Scientist: How does a nanobody grip a helical surface where nonpolar and aromatic side chains sit among acidic ones? The target is a bacterial Mth938-like domain-containing protein.

Target: MRPGPETGPAACYGGLMHIDSYEFGHIVIDGKSYRQDLLIWPGRILSDWWRAEGHLLQIVDVYEALAANPQVLVVGMGQPGRMQVDPALAAHLKDQGVELIALPTREACQFINRLEGKRRLAAALHLTC

Starting nanobody: QVQLQESGGGLVQPGGSLRLSCAASGDISRYKLLGWYRQSPGKQRELVATIFDNGRTSHVYSVKGRFTISRENAKNAWYLQMNSLKPEDTGVYYCHAILTRRNHSWGQGTQVTVSS

This is the structural model for those sequences.
Amino acid sequence: MRPGPETGPAACYGGLMHIDSYEFGHIVIDGKSYRQDLLIWPGRILSDWWRAEGHLLQIVDVYEALAANPQVLVVGMGQPGRMQVDPALAAHLKDQGVELIALPTREACQFINRLEGKRRLAAALHLTC
Amino acid sequence: QVQLQESGGGLVQPGGSLRLSCAASGDISRYKLLGWYRQSPGKQRELVATIFDNGRTSHVYSVKGRFTISRENAKNAWYLQMNSLKPEDTGVYYCHAILTRRNHSWGQGTQVTVSS
Repeated sequence: MRPGPETGPAACYGGLMHIDSYEFGHIVIDGKSYRQDLLIWPGRILSDWWRAEGHLLQIVDVYEALAANPQVLVVGMGQPGRMQVDPALAAHLKDQGVELIALPTREACQFINRLEGKRRLAAALHLTC
Repeated sequence: QVQLQESGGGLVQPGGSLRLSCAASGDISRYKLLGWYRQSPGKQRELVATIFDNGRTSHVYSVKGRFTISRENAKNAWYLQMNSLKPEDTGVYYCHAILTRRNHSWGQGTQVTVSS
């Protein structure tokens, strides 16, 4: 078992991330508290993450997660779900065979937990409105 | 911030070919994602193709099989080979380069016109 869950070279790291709880502005993942928006890809959580435009998710915001070649990108659109996905990003995901799941953030968290490491996951989570 | 300049545009007949080049003012080897976009008259700018630092590429469906993106880090440049051009490919083509979320650049654009 390898140590160093947040920064190691864990490309084969099993994707066992579990979201313990979410409420407006606060998420707990694997026992660790976060109060800022998150970008997540296999083996990594980026917690000092923000978008160029607050309610528009663009390629420039997520290129690091895309480089990890995920099977699915789960987008937490905020609560109640005002963040939108840029059509250019959606087109890129479709062309790469990456499934896009965009939901209000509470529902996005539930979807992530249902995956339970079954798919190579990336996530972009907006925690507030 | 790196400066980008497109070249290789022009007027071409349907079925023809063009090769666009994007020249960067600095080292592109650390850039995670390089791309080409286009803007047709009266439409929003749209993605055409991207290439990652590891060489993985993506092309939108409408150009797949006809256009090929490539990069040449030693020359600080990347390219869009456009074959079998159609009138609907007409537009201004822009190159785009991402170093980080806060450090990304656009070129000024080069016109491509596909017309008989």

Colleague: It has to cover the nonpolar groups while leaving charges solvated or paired. Our structures and binding effects are computed estimates, untested by experiment. Numbering runs sequentially along each chain, without antibody conventions. Each candidate is compared with the reference, the best design so far.

Scientist: Does editing the binder's Ile98 to Val, in CDR3, impair binding?

Colleague: Yes, predicted binding is impaired. Ile98 rests against target Val60 and Tyr63, and with Val no reliable pose emerges. Losing one carbon may loosen that fit.

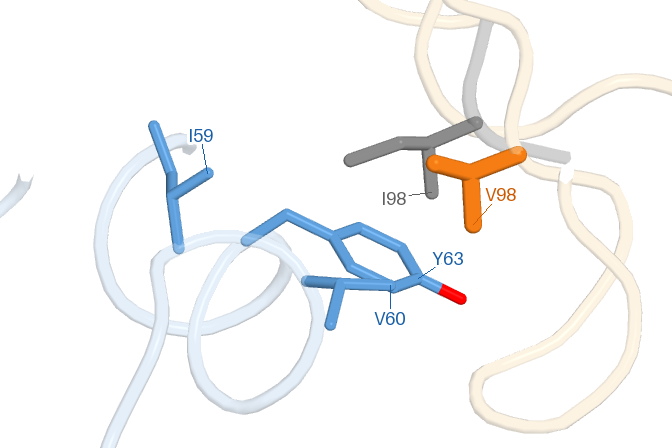
Ile98 to Val near target Ile59, Val60 and Tyr63, with the old side chain gray, the new orange and target residues blue. The close-ups each come from a single predicted structure, whose polar contacts are dashed; a bond that most other predictions lack is treated as absent in the text.

Scientist: Does Leu33 to Tyr, in CDR1, give better affinity than the reference?

Colleague: No, poorer predicted affinity. Leu33 only grazes target Ile59 and Tyr63, yet Tyr leaves the docking uncertain. The ring may not fit there.

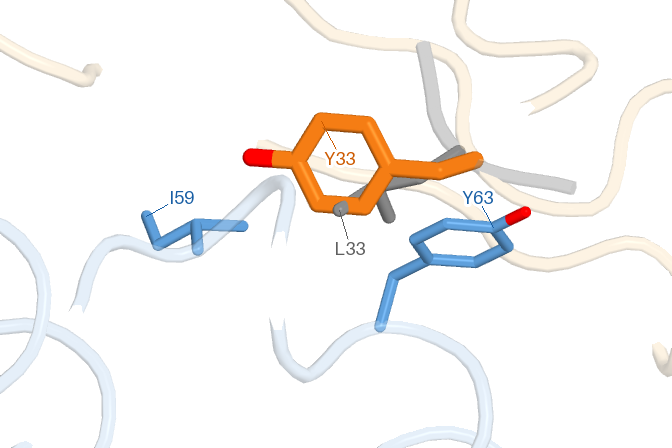
Leu33 to Tyr near target Ile59 and Tyr63.

Scientist: Does Thr57 to Ala, in CDR2, improve binding?

Colleague: Yes, in the prediction, and this becomes the reference. Both residues hydrogen-bond to target Gln96 through their backbone, so the contacts don't explain the gain.

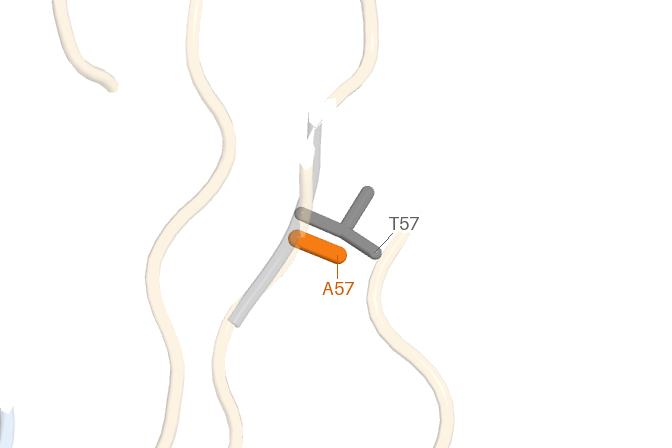
Thr57 to Ala, with no target residue close enough to draw.

Scientist: What's the verdict on Phe52 to Trp, in CDR2?

Colleague: Neutral, with predicted binding about unchanged, so Phe stays. Both rings cover target Leu66 and Ala67, but Trp trades His92 for Tyr63, while binder Thr50 picks up His92. Binder Arg56 gives up its hydrogen bond to the target's Leu66 backbone and bonds to Asn69 instead of packing against it. Binder Ala57 loses its bond to Gln96. Gains and losses may cancel.

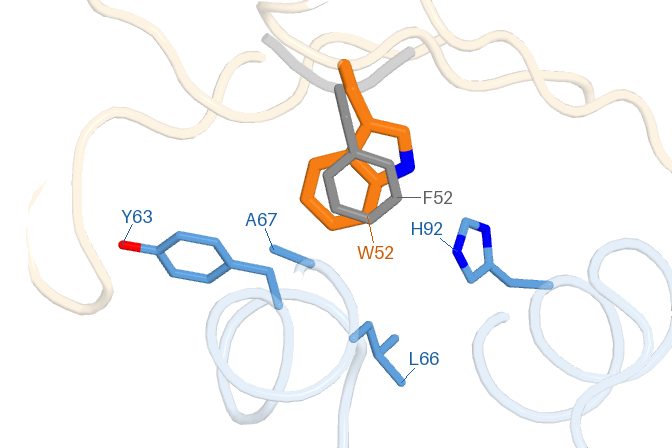
Phe52 to Trp near target Tyr63, Leu66, Ala67 and His92.

Scientist: Does Thr100 to Ser, in CDR3, impair binding?

Colleague: No, modeled binding is left intact, and the reference stands. Thr100 brushes target Val60 and Tyr63, Ser only Tyr63. Binder Leu99 loses its backbone hydrogen bond to Tyr63, apparently at little cost.

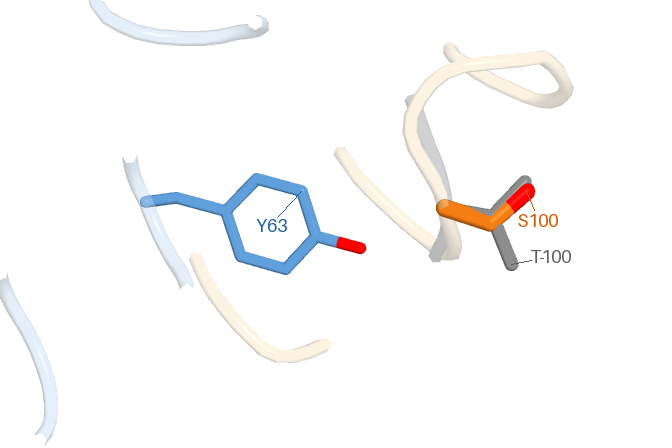
Thr100 to Ser near target Tyr63.

Scientist: Do Lys32 to Leu in CDR1 and Arg102 to Leu in CDR3 together give better affinity?

Colleague: No, far poorer predicted affinity. Lys32 lies against target Tyr63 and Arg102 against Trp50, and the candidate has no dependable pose. Long cationic side chains can suit aromatic rings, but neither edit can be blamed alone.

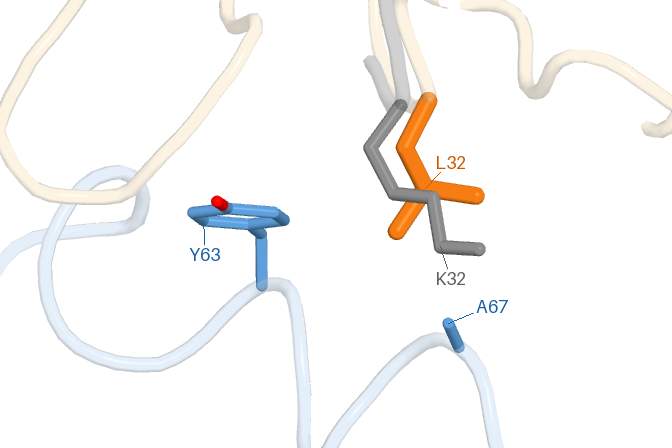
Lys32 to Leu near target Tyr63 and Ala67.

Scientist: Does Leu33 to Ile improve binding?

Colleague: No, it makes predicted binding much worse, with no convincing pose. Leucine's faint contact with target Ile59 and Tyr63 hardly explains that. Since Tyr also loses, leucine's shape may support the binder's own loops.

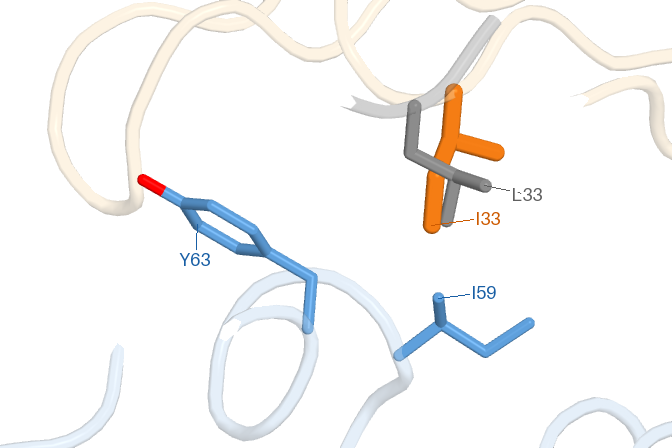
Leu33 to Ile near target Ile59 and Tyr63.

Scientist: What's the verdict on Ile98 to Val, now with Ala57 in place?

Colleague: Unfavorable, with much weaker predicted binding. Again the docking is unresolved, suggesting that target Val60 and Tyr63 need isoleucine's full reach in either background.

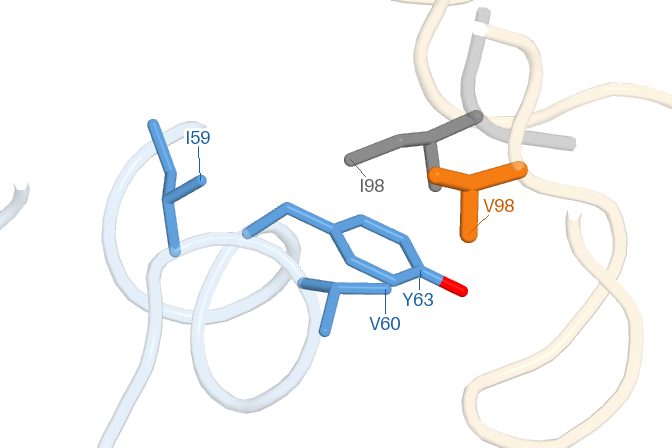
Ile98 to Val near target Ile59, Val60 and Tyr63.

Scientist: Do Ser58 to Tyr, in CDR2, and Thr100 to Tyr together impair binding?

Colleague: Yes, severely, by prediction. Ser58 hydrogen-bonds to target Asp95 and touches Gln96, while Thr100 skims Val60 and Tyr63. No trustworthy pose remains. Either large ring could crowd the interface.

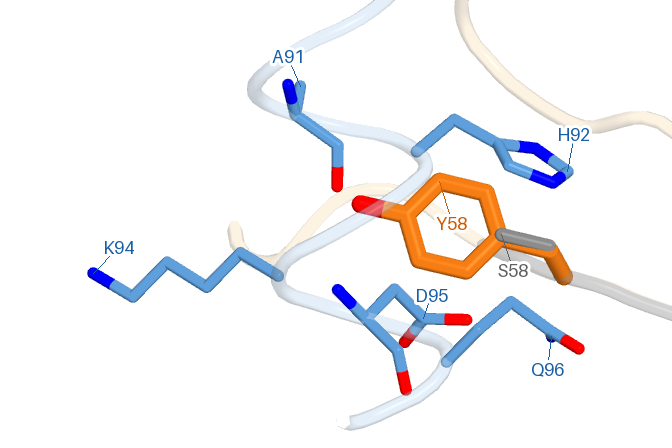
Ser58 to Tyr, laid onto the earlier design's pose, near target Ala91, His92, Lys94, Asp95 and Gln96.

Scientist: Do Phe52 to Trp and, in CDR3, His104 to Tyr together give better affinity?

Colleague: Yes, better predicted affinity, and both enter the reference. Trp52 again covers target Tyr63, Leu66 and Ala67, with the same shifts at binder Thr50, Arg56 and Ala57. Tyr104, like His, sits on target Val60. Trp52 alone is neutral, which points to Tyr104, at least alongside Trp52. Its larger ring may cover the valine better.

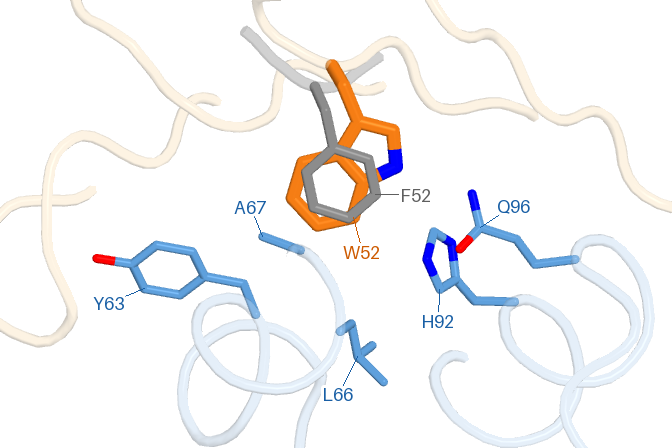
Phe52 to Trp near target Tyr63, Leu66, Ala67, His92 and Gln96.

Scientist: Do Ile98 to Arg and Thr100 to Ser together improve binding?

Colleague: No, they make modeled binding far worse, leaving no credible pose. Ser100 is tolerated in an earlier background, so suspicion falls on Arg98, which would put a charge where isoleucine meets target Val60 and Tyr63.

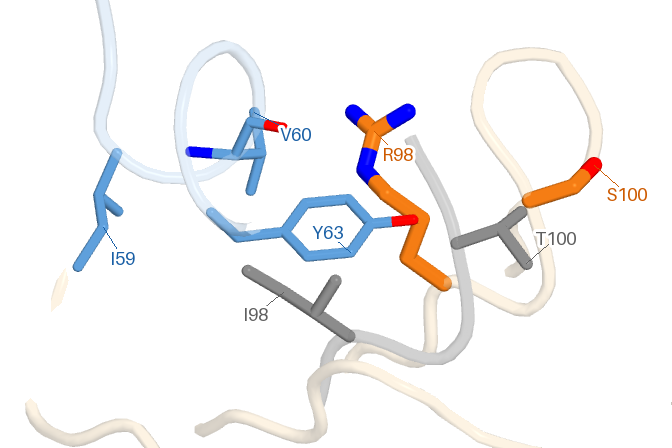
Ile98 to Arg and Thr100 to Ser near target Ile59, Val60 and Tyr63.

Scientist: What's the verdict on Tyr104 to Leu?

Colleague: Unfavorable, with much weaker binding expected. Tyr104 lies on target Val60, and with Leu the binder cannot be placed reliably. Hydrophobicity alone seems insufficient, and a flat ring may matter.

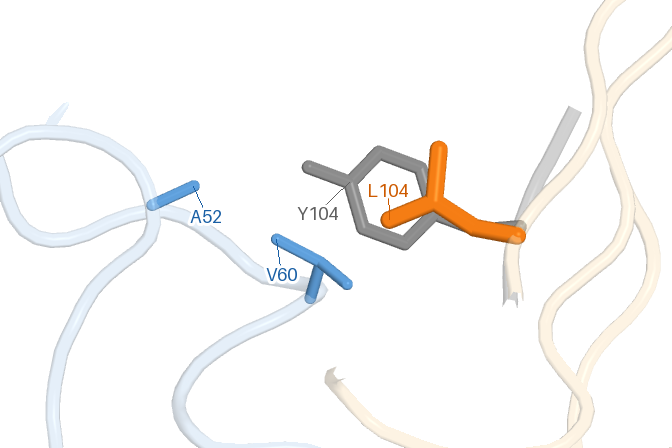
Tyr104 to Leu near target Ala52 and Val60.

Scientist: Does Arg101 to Leu, in CDR3, impair binding?

Colleague: Yes, predicted binding is heavily impaired. In this reference Arg101 lies against target Trp49, Tyr63 and Glu64, forming a salt bridge with Glu64. Leu keeps the backbone hydrogen bond to Tyr63 but otherwise touches only Asp61. Losing both charge pairing and aromatic packing probably explains the drop.

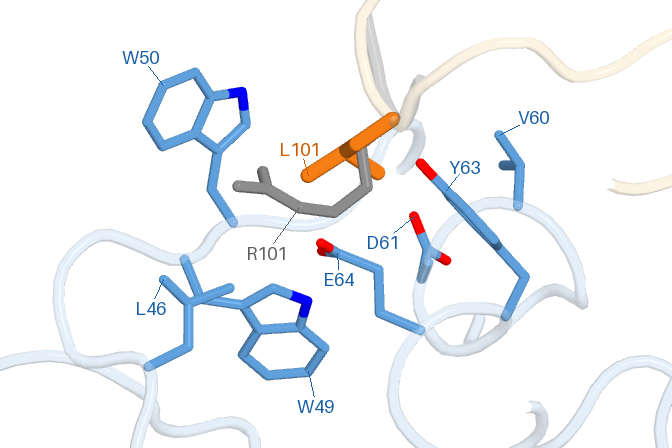
Arg101 to Leu near target Leu46, Trp49, Trp50, Val60, Asp61, Tyr63 and Glu64.

Scientist: Does Arg56 to Ala, in CDR2, give better affinity than the reference?

Colleague: No, about equal predicted affinity, so Arg stays. Ala drops the hydrogen bond to target Asn69 and makes no lasting contact. That bond seems to add little, perhaps because water can replace it.

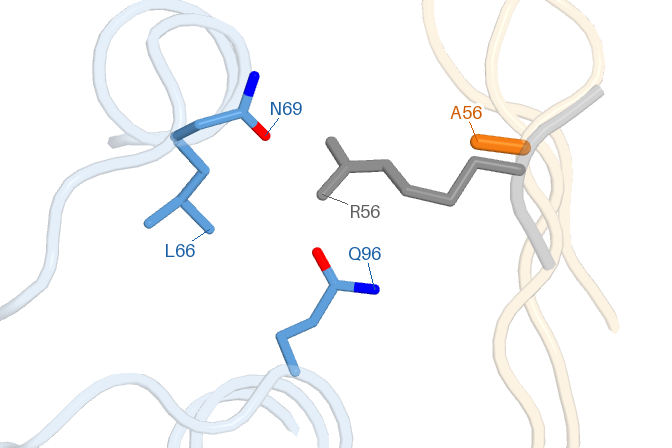
Arg56 to Ala near target Leu66, Asn69 and Gln96.

Scientist: Does Trp52 to His improve binding?

Colleague: No, it makes computed binding much worse, and the pose becomes uncertain. Trp spans target Tyr63, Leu66 and Ala67. Since Phe also serves here, histidine is probably too small and polar for this patch.

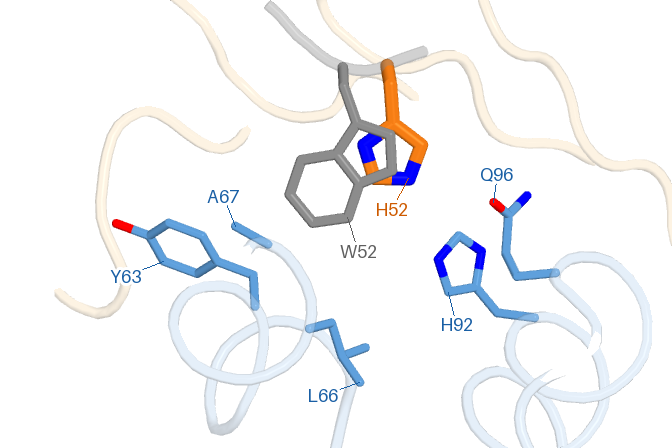
Trp52 to His near target Tyr63, Leu66, Ala67, His92 and Gln96.

Scientist: What's the verdict on Leu33 to Met with Tyr104 to Asp?

Colleague: Unfavorable, with far weaker predicted binding. Met33 makes firmer contact with target Ile59 and Asp104 still touches Val60, but binder Thr50 loses its packing on target His92. A carboxylate against valine is probably costly, though other edits at 33 also lose, so either could be responsible.

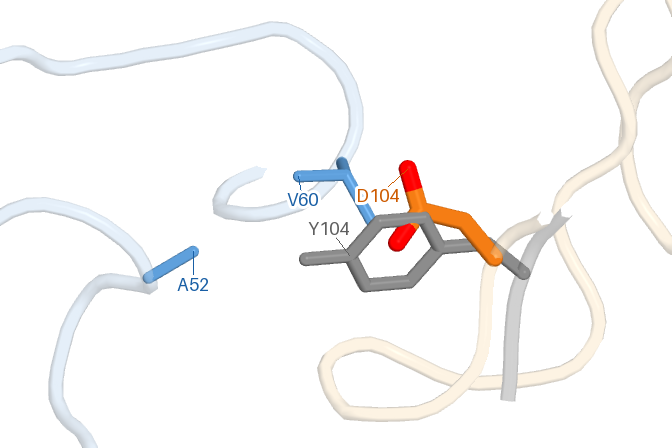
Tyr104 to Asp near target Ala52 and Val60.

Scientist: Which design is best overall?

Colleague: The one carrying Thr57 to Ala, Phe52 to Trp and His104 to Tyr. It is predicted to bind far better than the start, with moderate confidence in its interface.

Final nanobody: QVQLQESGGGLVQPGGSLRLSCAASGDISRYKLLGWYRQSPGKQRELVATIWDNGRASHVYSVKGRFTISRENAKNAWYLQMNSLKPEDTGVYYCHAILTRRNYSWGQGTQVTVSS

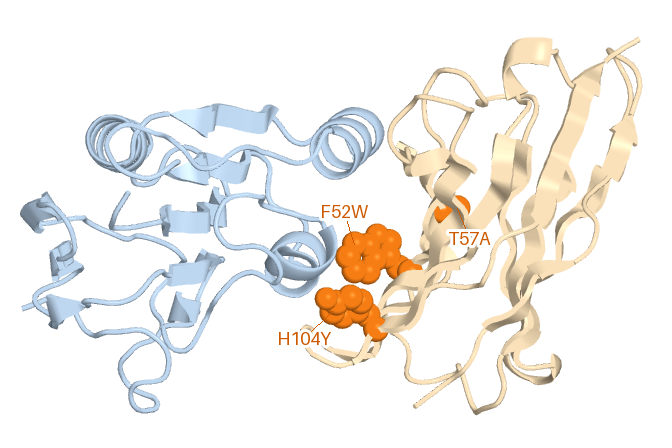
The final complex, with target pale blue, binder pale orange and side chains that differ from the start as orange spheres.

Scientist: So what does this target want from a binder?

Colleague: The predictions favor nonpolar cover for target Val60, Tyr63, Leu66 and Ala67, supplied by isoleucine at binder position 98, tyrosine at 104 and a large hydrophobic ring at 52. Beside these, they favor arginine at 101 to pair with target Glu64, and keeping Lys32 and Arg102 against the target's aromatic rings, though those two are only tested together. Framework Leu47 meets target Ile59, Ala88 and His92, and binder Thr50 hydrogen-bonds to His92, but neither is varied.

They also favor keeping leucine at binder position 33 and alanine at 57, while 56 tolerates alanine and 100 serine. They argue against shrinking 98, histidine at 52, leucine at 101 or 104, paired tyrosines at 58 and 100, and probably any charge placed against target Val60.